An acetyltransferase surface built from loops, helices and short stretches of strand poses an awkward chemical problem: greasy side chains lie among charged ones and exposed backbone, and a binder must cover the former without stranding the latter. The target here was an N-acetyltransferase domain-containing protein, and the binder was a nanobody. All structures and verdicts on binding were computed, and none was tested by experiment.

Target sequence: MASTDEQHLAAPVPELHGDGIRLRMWDADSDADVADWLRGITDPEFQRWNTPLKPVTDLDSARESLRTKARETVEGTSVTYCVVDATSGAVLGSIGLQAIEPVLSVGRVGYWVLPEARGRRVAVRALNLASRWAHTQLRLHRLELGHALGHDASCRVAELCGYRYEGTLRGAMFASGRHDDFRDVHLHGRLATDPVPS

Starting nanobody: QVQLQESGGGLVQAGGSLRLSCAASGNIFGPRSMGWYRQAPGKEREFVAGILIFGNLLYADSVKGRFTISRDNAKNTVYLQMNSLKPEDTAVYYCAVIRVNVRLRKIRADYWGQGTQVTVSS

Predicted structure:
């Protein structure tokens, strides 16, 4: 077994560009990025529909969350992009790919949009861009998107991006900010062989 | 089982270029991190370059700026473009499927190819 632990392990993933947005890595060493990450995760609309496994409640925990995401990306278990307006450079939200099972050629997509960026089709644009990349460059066959039952906006985004409804998973996510409370999940899926949404 | 087959090695004069290829077959499905190692006579095998699942790149300091790793996932093939070759680059070059452990700062090879000889003459 060869050891090369002196090597540079922080190389960034390639940025993605399209439809007026840019997907880049979050930077845990940027105070602005850490603040925007915290703002997104603590937003009341995000928290209404999501209960993170590891709570992010302050700047320190937000920075540690981004460091964890960076480690996962280098190790190949997830990638988490910052969604940026291509013209202004403003942070609009986040989109990521996780739960990658290479043998089964599947991954799960999640995203959120900052309050001021909502209603501008940011989620649709980011999801289409990330989905095309995951299917064509990573060559994942199946992408999954799950959202809390009743989260109609997320359901609409999934459908607009060609993620077909496949079922309701009973008790499949945490609820109410607690890890001993559960809620149902709408599961959507998209295949590499599906028609490209317009 | 994963099978890795290197090609493109040979004899080249210092300052020259070579492009190595590594074709992967067998039980290698979906995205994988891949790398190149080399072993000179009497020396330990050392990491040269890697391309991770999401396309991020790693290089040993001794080759940075001279070597470029790339990948064609449709062909399950990884490439190493070696420019400005030096006699010190003489080695058997091995393709590998790799995993990175960030906390331990280690790169581990799970599968190896048979190797291809690169010889750089003065």
């Amino acid at each position: 077994m060869a050891s090369t632990d002196e090597q540079h392990l922080a190389a960034p993933v390639p940025e993605l560009h399209g439809d007026g947005i840019r997907l880049r890595m979050w930077d845990a060493d940027s105070d602005a990025d850490v603040a925007d990450w915290l703002r997104g995760i603590t937003d009341p609309e995000f928290q209404r529909w999501n209960t993170p496994l590891k709570p992010v409640t302050d700047l320190d925990s937000a920075r540690e969350s981004l460091r964890t995401k960076a480690r996962e990306t280098v190790e190949g278990t997830s990638v988490t992009y910052c969604v940026v307006d291509a013209t202004s450079g403003a942070v609009l939200g986040s989109i990521g790919l996780q739960a990658i099972e290479p043998v089964l050629s599947v991954g799960r997509v999640g995203y959120w949009v900052l309050p001021e960026a909502r209603g501008r089709r940011v989620a649709v644009r980011a999801l289409n861009l990330a989905s095309r990349w995951a299917h064509t460059q990573l060559r994942l066959h199946r992408l999954e998107l799950g959202h809390a039952l009743g989260h109609d906006a997320s359901c609409r985004v999934a459908e607009l991006c060609g993620y077909r409804y496949e079922g309701t998973l009973r008790g499949a996510m945490f609820a109410s900010g607690r890890h001993d409370d559960f809620r149902d999940v709408h599961l959507h899926g998209r295949l590499a062989t599906d028609p490209v949404p317009s | 089982q994963v099978q890795l087959q290197e090609s493109g090695g040979g004899l080249v004069q210092a300052g020259g270029s070579l492009r190595l290829s590594c074709a992967a077959s067998g039980n290698i499905f979906g995205p994988r991190s891949m790398g190149w190692y080399r072993q000179a006579p009497g020396k330990e095998r050392e990491f040269v370059a890697g391309i991770l699942i999401f396309g991020n790149l790693l290089y040993a300091d001794s080759v940075k700026g001279r070597f470029t790793i790339s990948r064609d996932n449709a062909k399950n093939t990884v490439y190493l473009q070696m420019n400005s070759l030096k006699p010190e680059d003489t080695a058997v070059y091995y393709c590998a499927v790799i995993r990175v452990n960030v906390r331990l700062r280690k790169i581990r090879a799970d599968y190896w190819g048979q190797g291809t000889q690169v010889t750089v003459s003065s």

Numbering runs sequentially along each chain, without an antibody scheme. Every swap was made in the nanobody, and each round was built on and compared with the current lead, initially the starting design.

Round 1 combined F54W and N56I in CDR2. F54 sat in a largely hydrophobic pocket that included target V13, V79, I100, W133 and L138, while N56 touched target A11 and V13. The variant scored far below the lead and was dropped. It could not be placed reliably on the target. The larger indole may have overfilled the pocket, though this round could not separate the swaps.

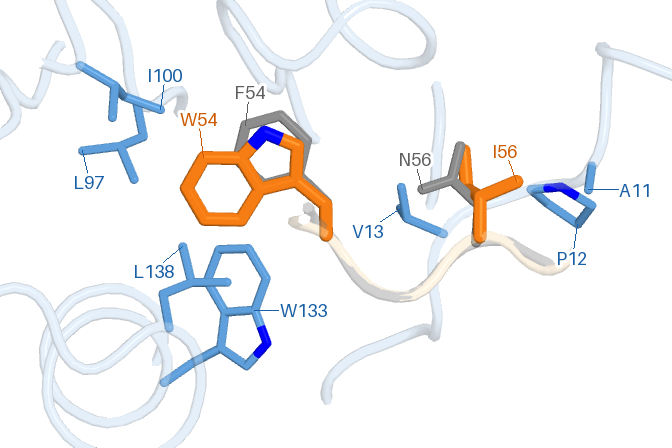
F54W and N56I, overlaid on the earlier design's pose near target V13, I100, W133 and L138, with old side chains gray, new ones orange and target residues blue. These views use one predicted model apiece and draw its polar contacts as dashes; some don't hold up in repeat predictions, and the text doesn't count them.

Round 2 tried V100F in CDR3, where valine rested against target V74. The modelled interface deteriorated, so valine stayed. Phenylalanine reached target H8 as well, but the backbone hydrogen bond from binder V102 to target E75 disappeared, suggesting that the ring displaced the loop.

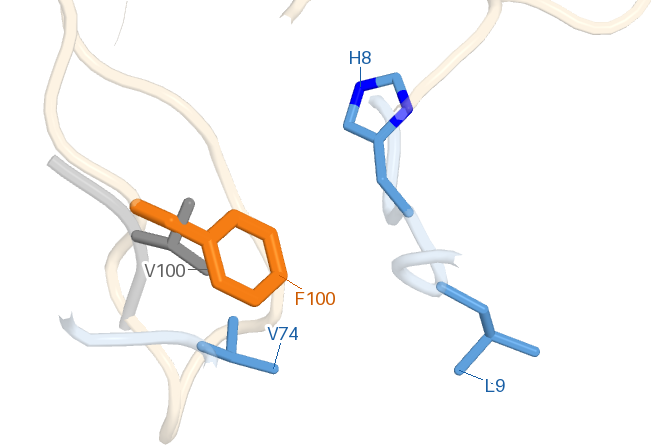
V100F beside target H8, L9 and V74.

Round 3 made I53V, at a CDR2 position lying against target G76. This was expected to enhance affinity and became the current lead. Valine still met G76, while binder P31 lost target P102 and binder F54 lost target V13. The contacts do not explain the gain.

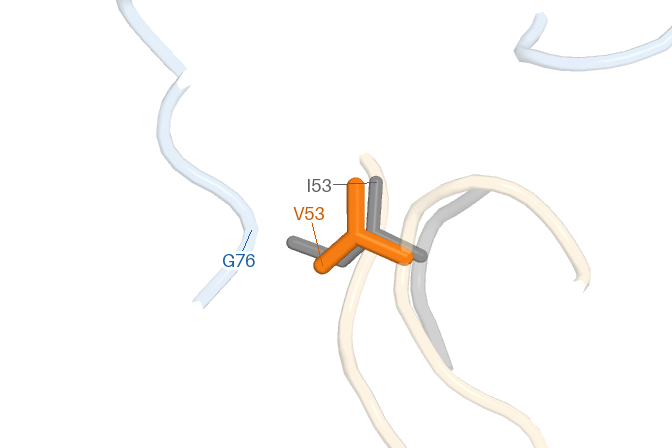
I53V next to target G76.

Round 4 paired N56I with Y59M in CDR2. N56 now touched only target V13, and Y59 had no lasting contact. The modelled interface improved, and both swaps were kept. I56 spread across target P12, V13, T73 and V74, a plausible home for a branched hydrocarbon. Main-chain hydrogen bonds also formed from M59 to target H8 and from binder L57 to target A10 and A11, like paired strands. Either swap may have helped, and the tolerance of I56 here cast suspicion on F54W in round 1.

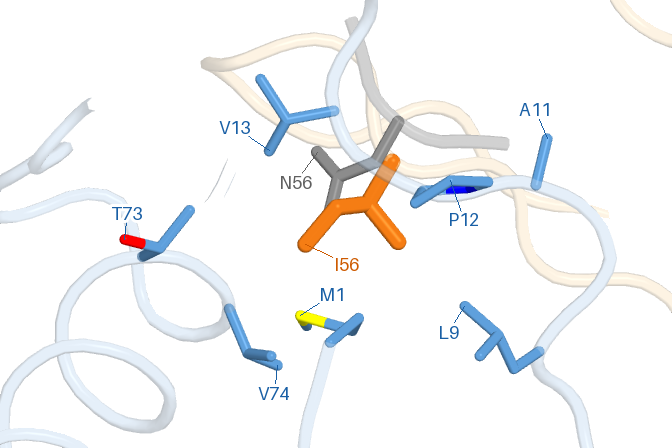
N56I among target P12, V13, T73 and V74.

Round 5 tested F29W in CDR1, where phenylalanine leaned on target V103. The variant scored level with the lead and was not adopted. Tryptophan touched the same residue, so its extra area apparently found nothing more to cover.

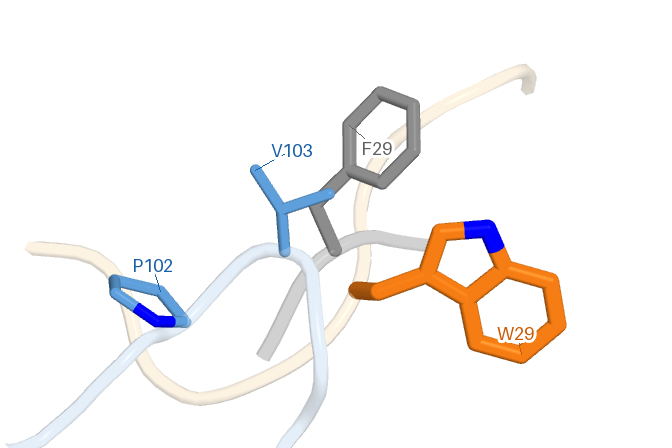
F29W beside target P102 and V103.

Round 6 brought G55F and L57I to CDR2. G55 only grazed target A11, P12 and P14, while L57 lay against target A10 and A11 and bonded to their backbone. The pair scored above the lead and replaced it. F55 covered target P14, W133, Q137 and L138, whereas I57 repeated leucine's contacts. Binder K64 also gained target H8, and binder V100 and I107 gained target T4. Covering a mostly nonpolar patch with a ring is the likelier explanation, although G55F was never tested alone.

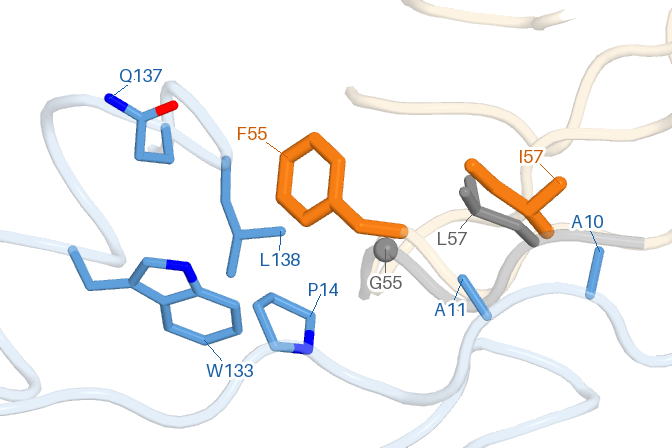
G55F and L57I with target A10, A11, P14, W133, Q137 and L138.

Round 7 combined L52V in CDR2 with I107L in CDR3. L52 touched target V74, and I107 contacted target A2 and T4, with a main-chain hydrogen bond to A2. The swaps were expected to reduce affinity sharply and were discarded. No dependable binding mode emerged. Valine may have been too short to reach V74, or leucine the wrong shape for the target's N-terminus.

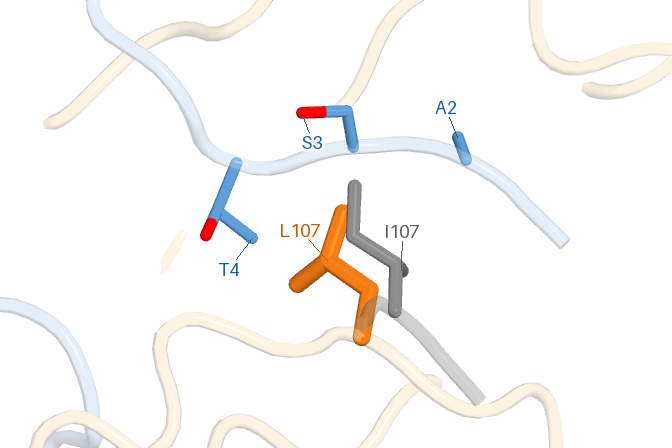
I107L, overlaid on the earlier design's pose near target A2, S3 and T4.

Round 8 joined F54L to N101D in CDR3. F54 was enclosed by target T73, G76 through V79, I100 and L138, while N101 merely brushed target T4 and E75. The variant fell far below the lead, which stood. Again its placement was uncertain. Leucine may have underfilled the pocket, and aspartate may have been repelled by E75.

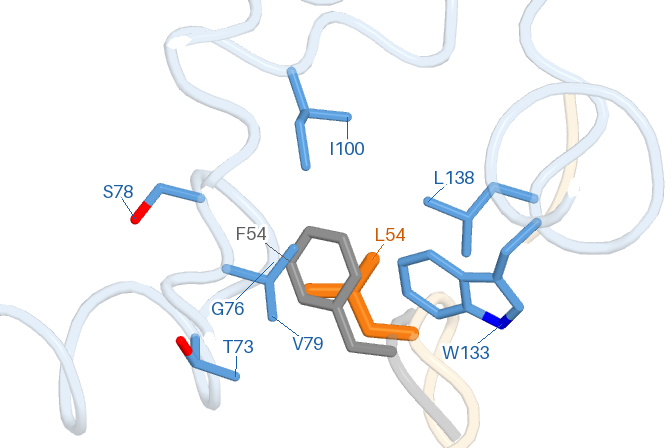
F54L amid target T73, G76, V79, I100 and L138.

Round 9 tried I57L with R108Y in CDR3. I57 held target A10 and A11, and R108 touched target M1. Predicted affinity was essentially unchanged, so the lead remained. Leucine preserved the contacts at 57, while Y108 found no steady partner. Neither the branching at 57 nor the arginine's contact seemed important, which supported G55F as the useful swap in round 6.

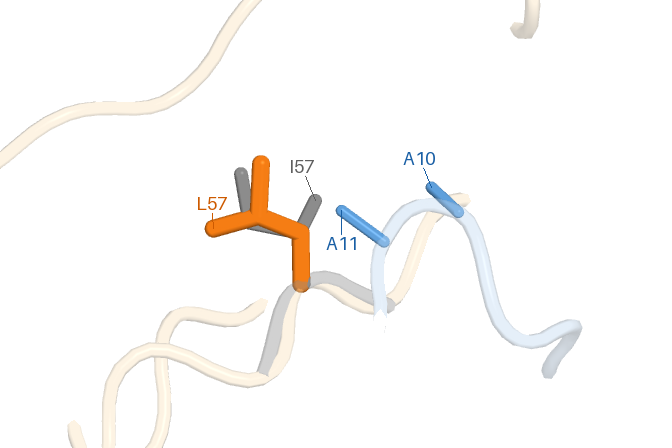
I57L alongside target A10 and A11.

Round 10 combined I57S, at that same backbone pairing, with V102Y in CDR3. V102 nestled against target R71, V74 and E75, its backbone bonded to E75. The modelled interface deteriorated, and neither swap was kept. S57 retained the main-chain bonds but traded nonpolar contact for another hydrogen bond to target A11. Y102 kept valine's partners, and binder R105 gained a salt bridge to target D5. Lost packing at 57 or crowding at 102 could have outweighed these polar gains.

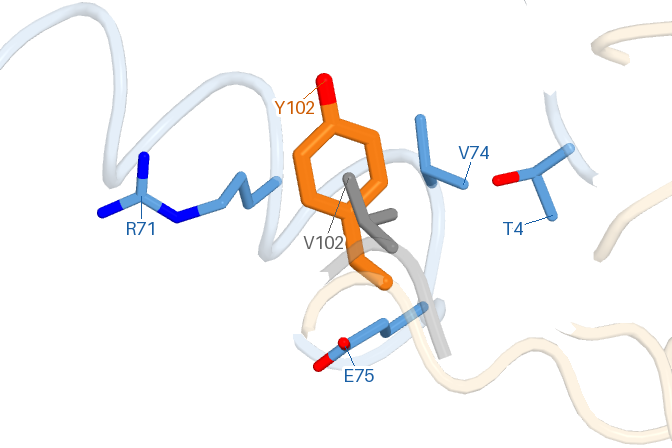
V102Y near target R71, V74 and E75.

Round 11 made L52A and I107V, at the residues touching target V74 and target A2 and T4, respectively. The variant scored far below the lead and was set aside. A52 scarcely reached V74, and V107 lost both partners and the backbone bond, meeting target Q7 instead. The target's N-terminal segment appeared to have shifted. As in round 7, either position could have been responsible.

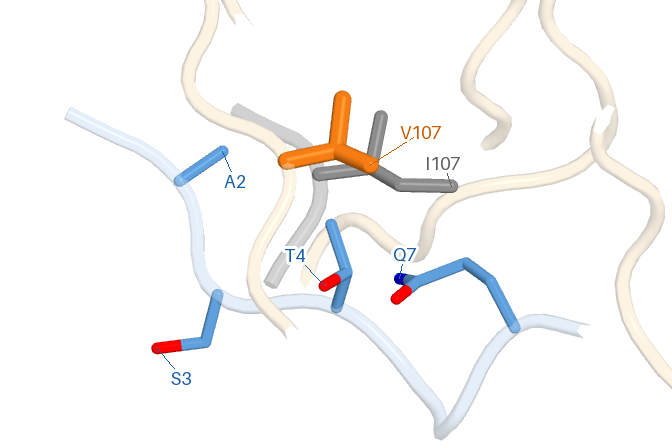
I107V with target A2, S3, T4 and Q7.

Round 12 paired F54W, in the pocket around target V79, I100 and L138, with L58I in CDR2, where leucine touched target H8 and L9. A large reduction in affinity was expected, and the lead was retained. W54 reached target L97 and A99 and hydrogen-bonded to the backbone of target S78, but lost target T77 and I100. I58 moved to target Q7, and binder G30 lost its main-chain bond to target P102. The indole may have fitted only by disturbing its surroundings, though L58I could share the blame.

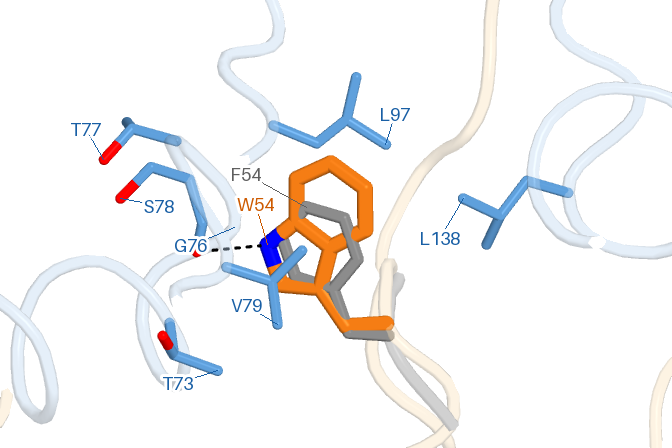
F54W among target T73, G76, S78, V79, L97 and L138.

Round 13 tested I57A with R103E in CDR3. I57 lay along target A10 and A11, and R103 pressed against the similarly charged target R71. The variant scored on a par with the lead and was not carried forward. A57 kept both packing and backbone bonds, suggesting that a methyl group sufficed. E103 hardly met R71, so reversing the charge yielded no salt bridge.

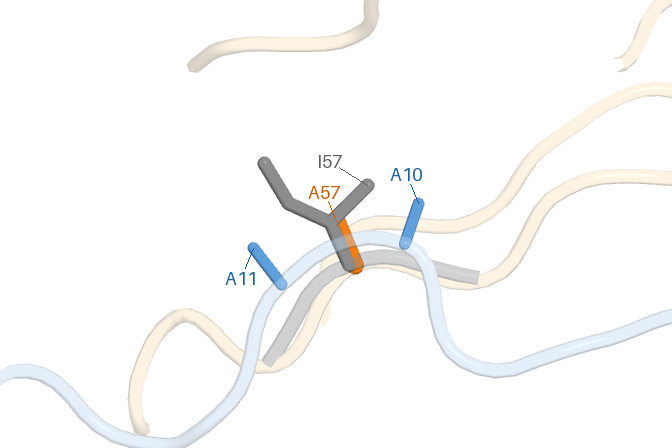
I57A beside target A10 and A11.

Round 14 combined P31L in CDR1 with V100S. P31 touched target L140, and binder V100 touched target T4 and V74. The modelled interface deteriorated greatly, and both swaps were dropped. L31 added target I100 and P102, but the neighboring G30 lost its backbone bond, and S100 only skimmed target V74 and E75. Losing proline's rigidity or valine's nonpolar surface could account for this.

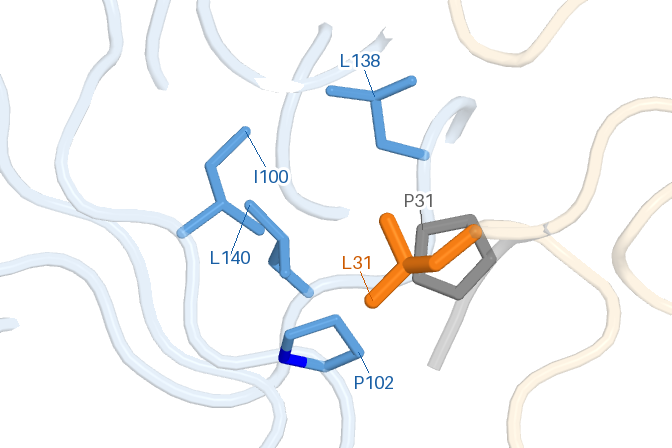
P31L near target I100, P102, L138 and L140.

Round 15 tried P31H and I56V. P31 rested on target L140, while I56 spanned target V13, T73 and V74. The variant scored below the lead and was not kept. H31 hydrogen-bonded to target S105 and the backbone of target P102, yet binder G30 again lost its bond. V56 retained only V13, so isoleucine's extra carbon may have been needed to bridge the target's loop and helix.

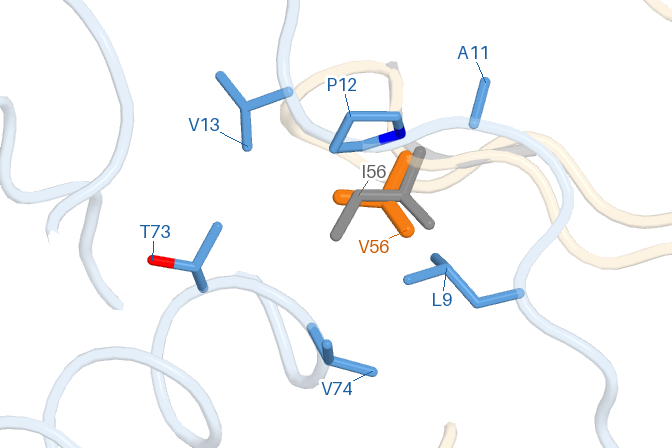
I56V with target V13, T73 and V74.

Round 16 paired R32L in CDR1 with F55W. R32 had only marginal contact with target P102, and F55 covered target P14, W133, Q137 and L138. The swaps were expected to reduce affinity, leaving the lead in place. L32 settled against P102 and W55 kept the same partners, but binder K64 lost target Q7 and H8, and binder V100 lost target T4. Either swap may have tilted the nanobody away from the N-terminal segment.

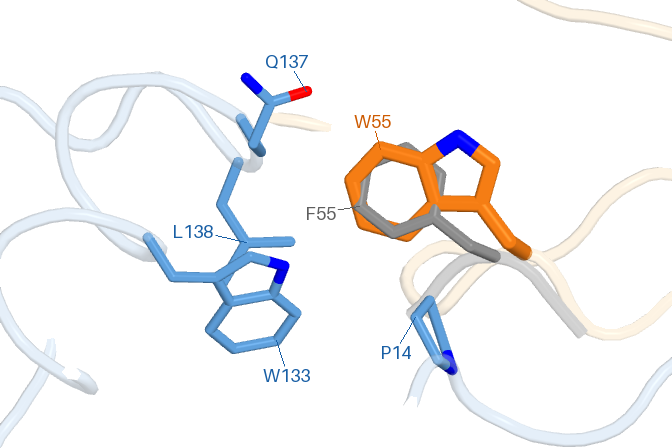
F55W against target P14, W133, Q137 and L138.

The best design overall came from round 6 and carried I53V, G55F, N56I, L57I and Y59M, all in CDR2. It scored far above the start, with a confidently predicted interface.

Final nanobody: QVQLQESGGGLVQAGGSLRLSCAASGNIFGPRSMGWYRQAPGKEREFVAGILVFFIILMADSVKGRFTISRDNAKNTVYLQMNSLKPEDTAVYYCAVIRVNVRLRKIRADYWGQGTQVTVSS

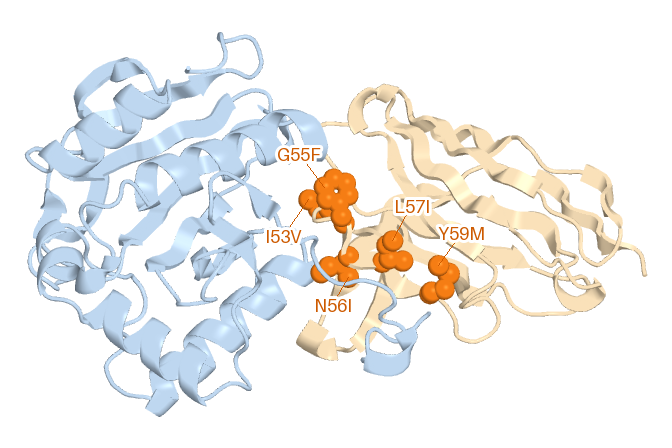
The final complex, with the target pale blue, the binder pale orange and side chains that differ from the start as orange spheres.

For this target, the predictions favor a hydrophobic CDR2: valine at 53, phenylalanine at 54 in the pocket by target V79 and I100, phenylalanine at 55 over target W133 and L138, and isoleucine at 56 bridging target V13 and V74. They also favor backbone pairing from binder 57 and 59 to target H8, A10 and A11, with alanine, leucine or isoleucine acceptable at 57. Around this core, they favor keeping binder P31, L52, L58, V100, V102 and I107, although most of that evidence came from paired swaps. The things to avoid are resizing the rings at 54 and 55, shortening 52 or 56, adding bulk at 100, and trading nonpolar fit for extra hydrogen bonds.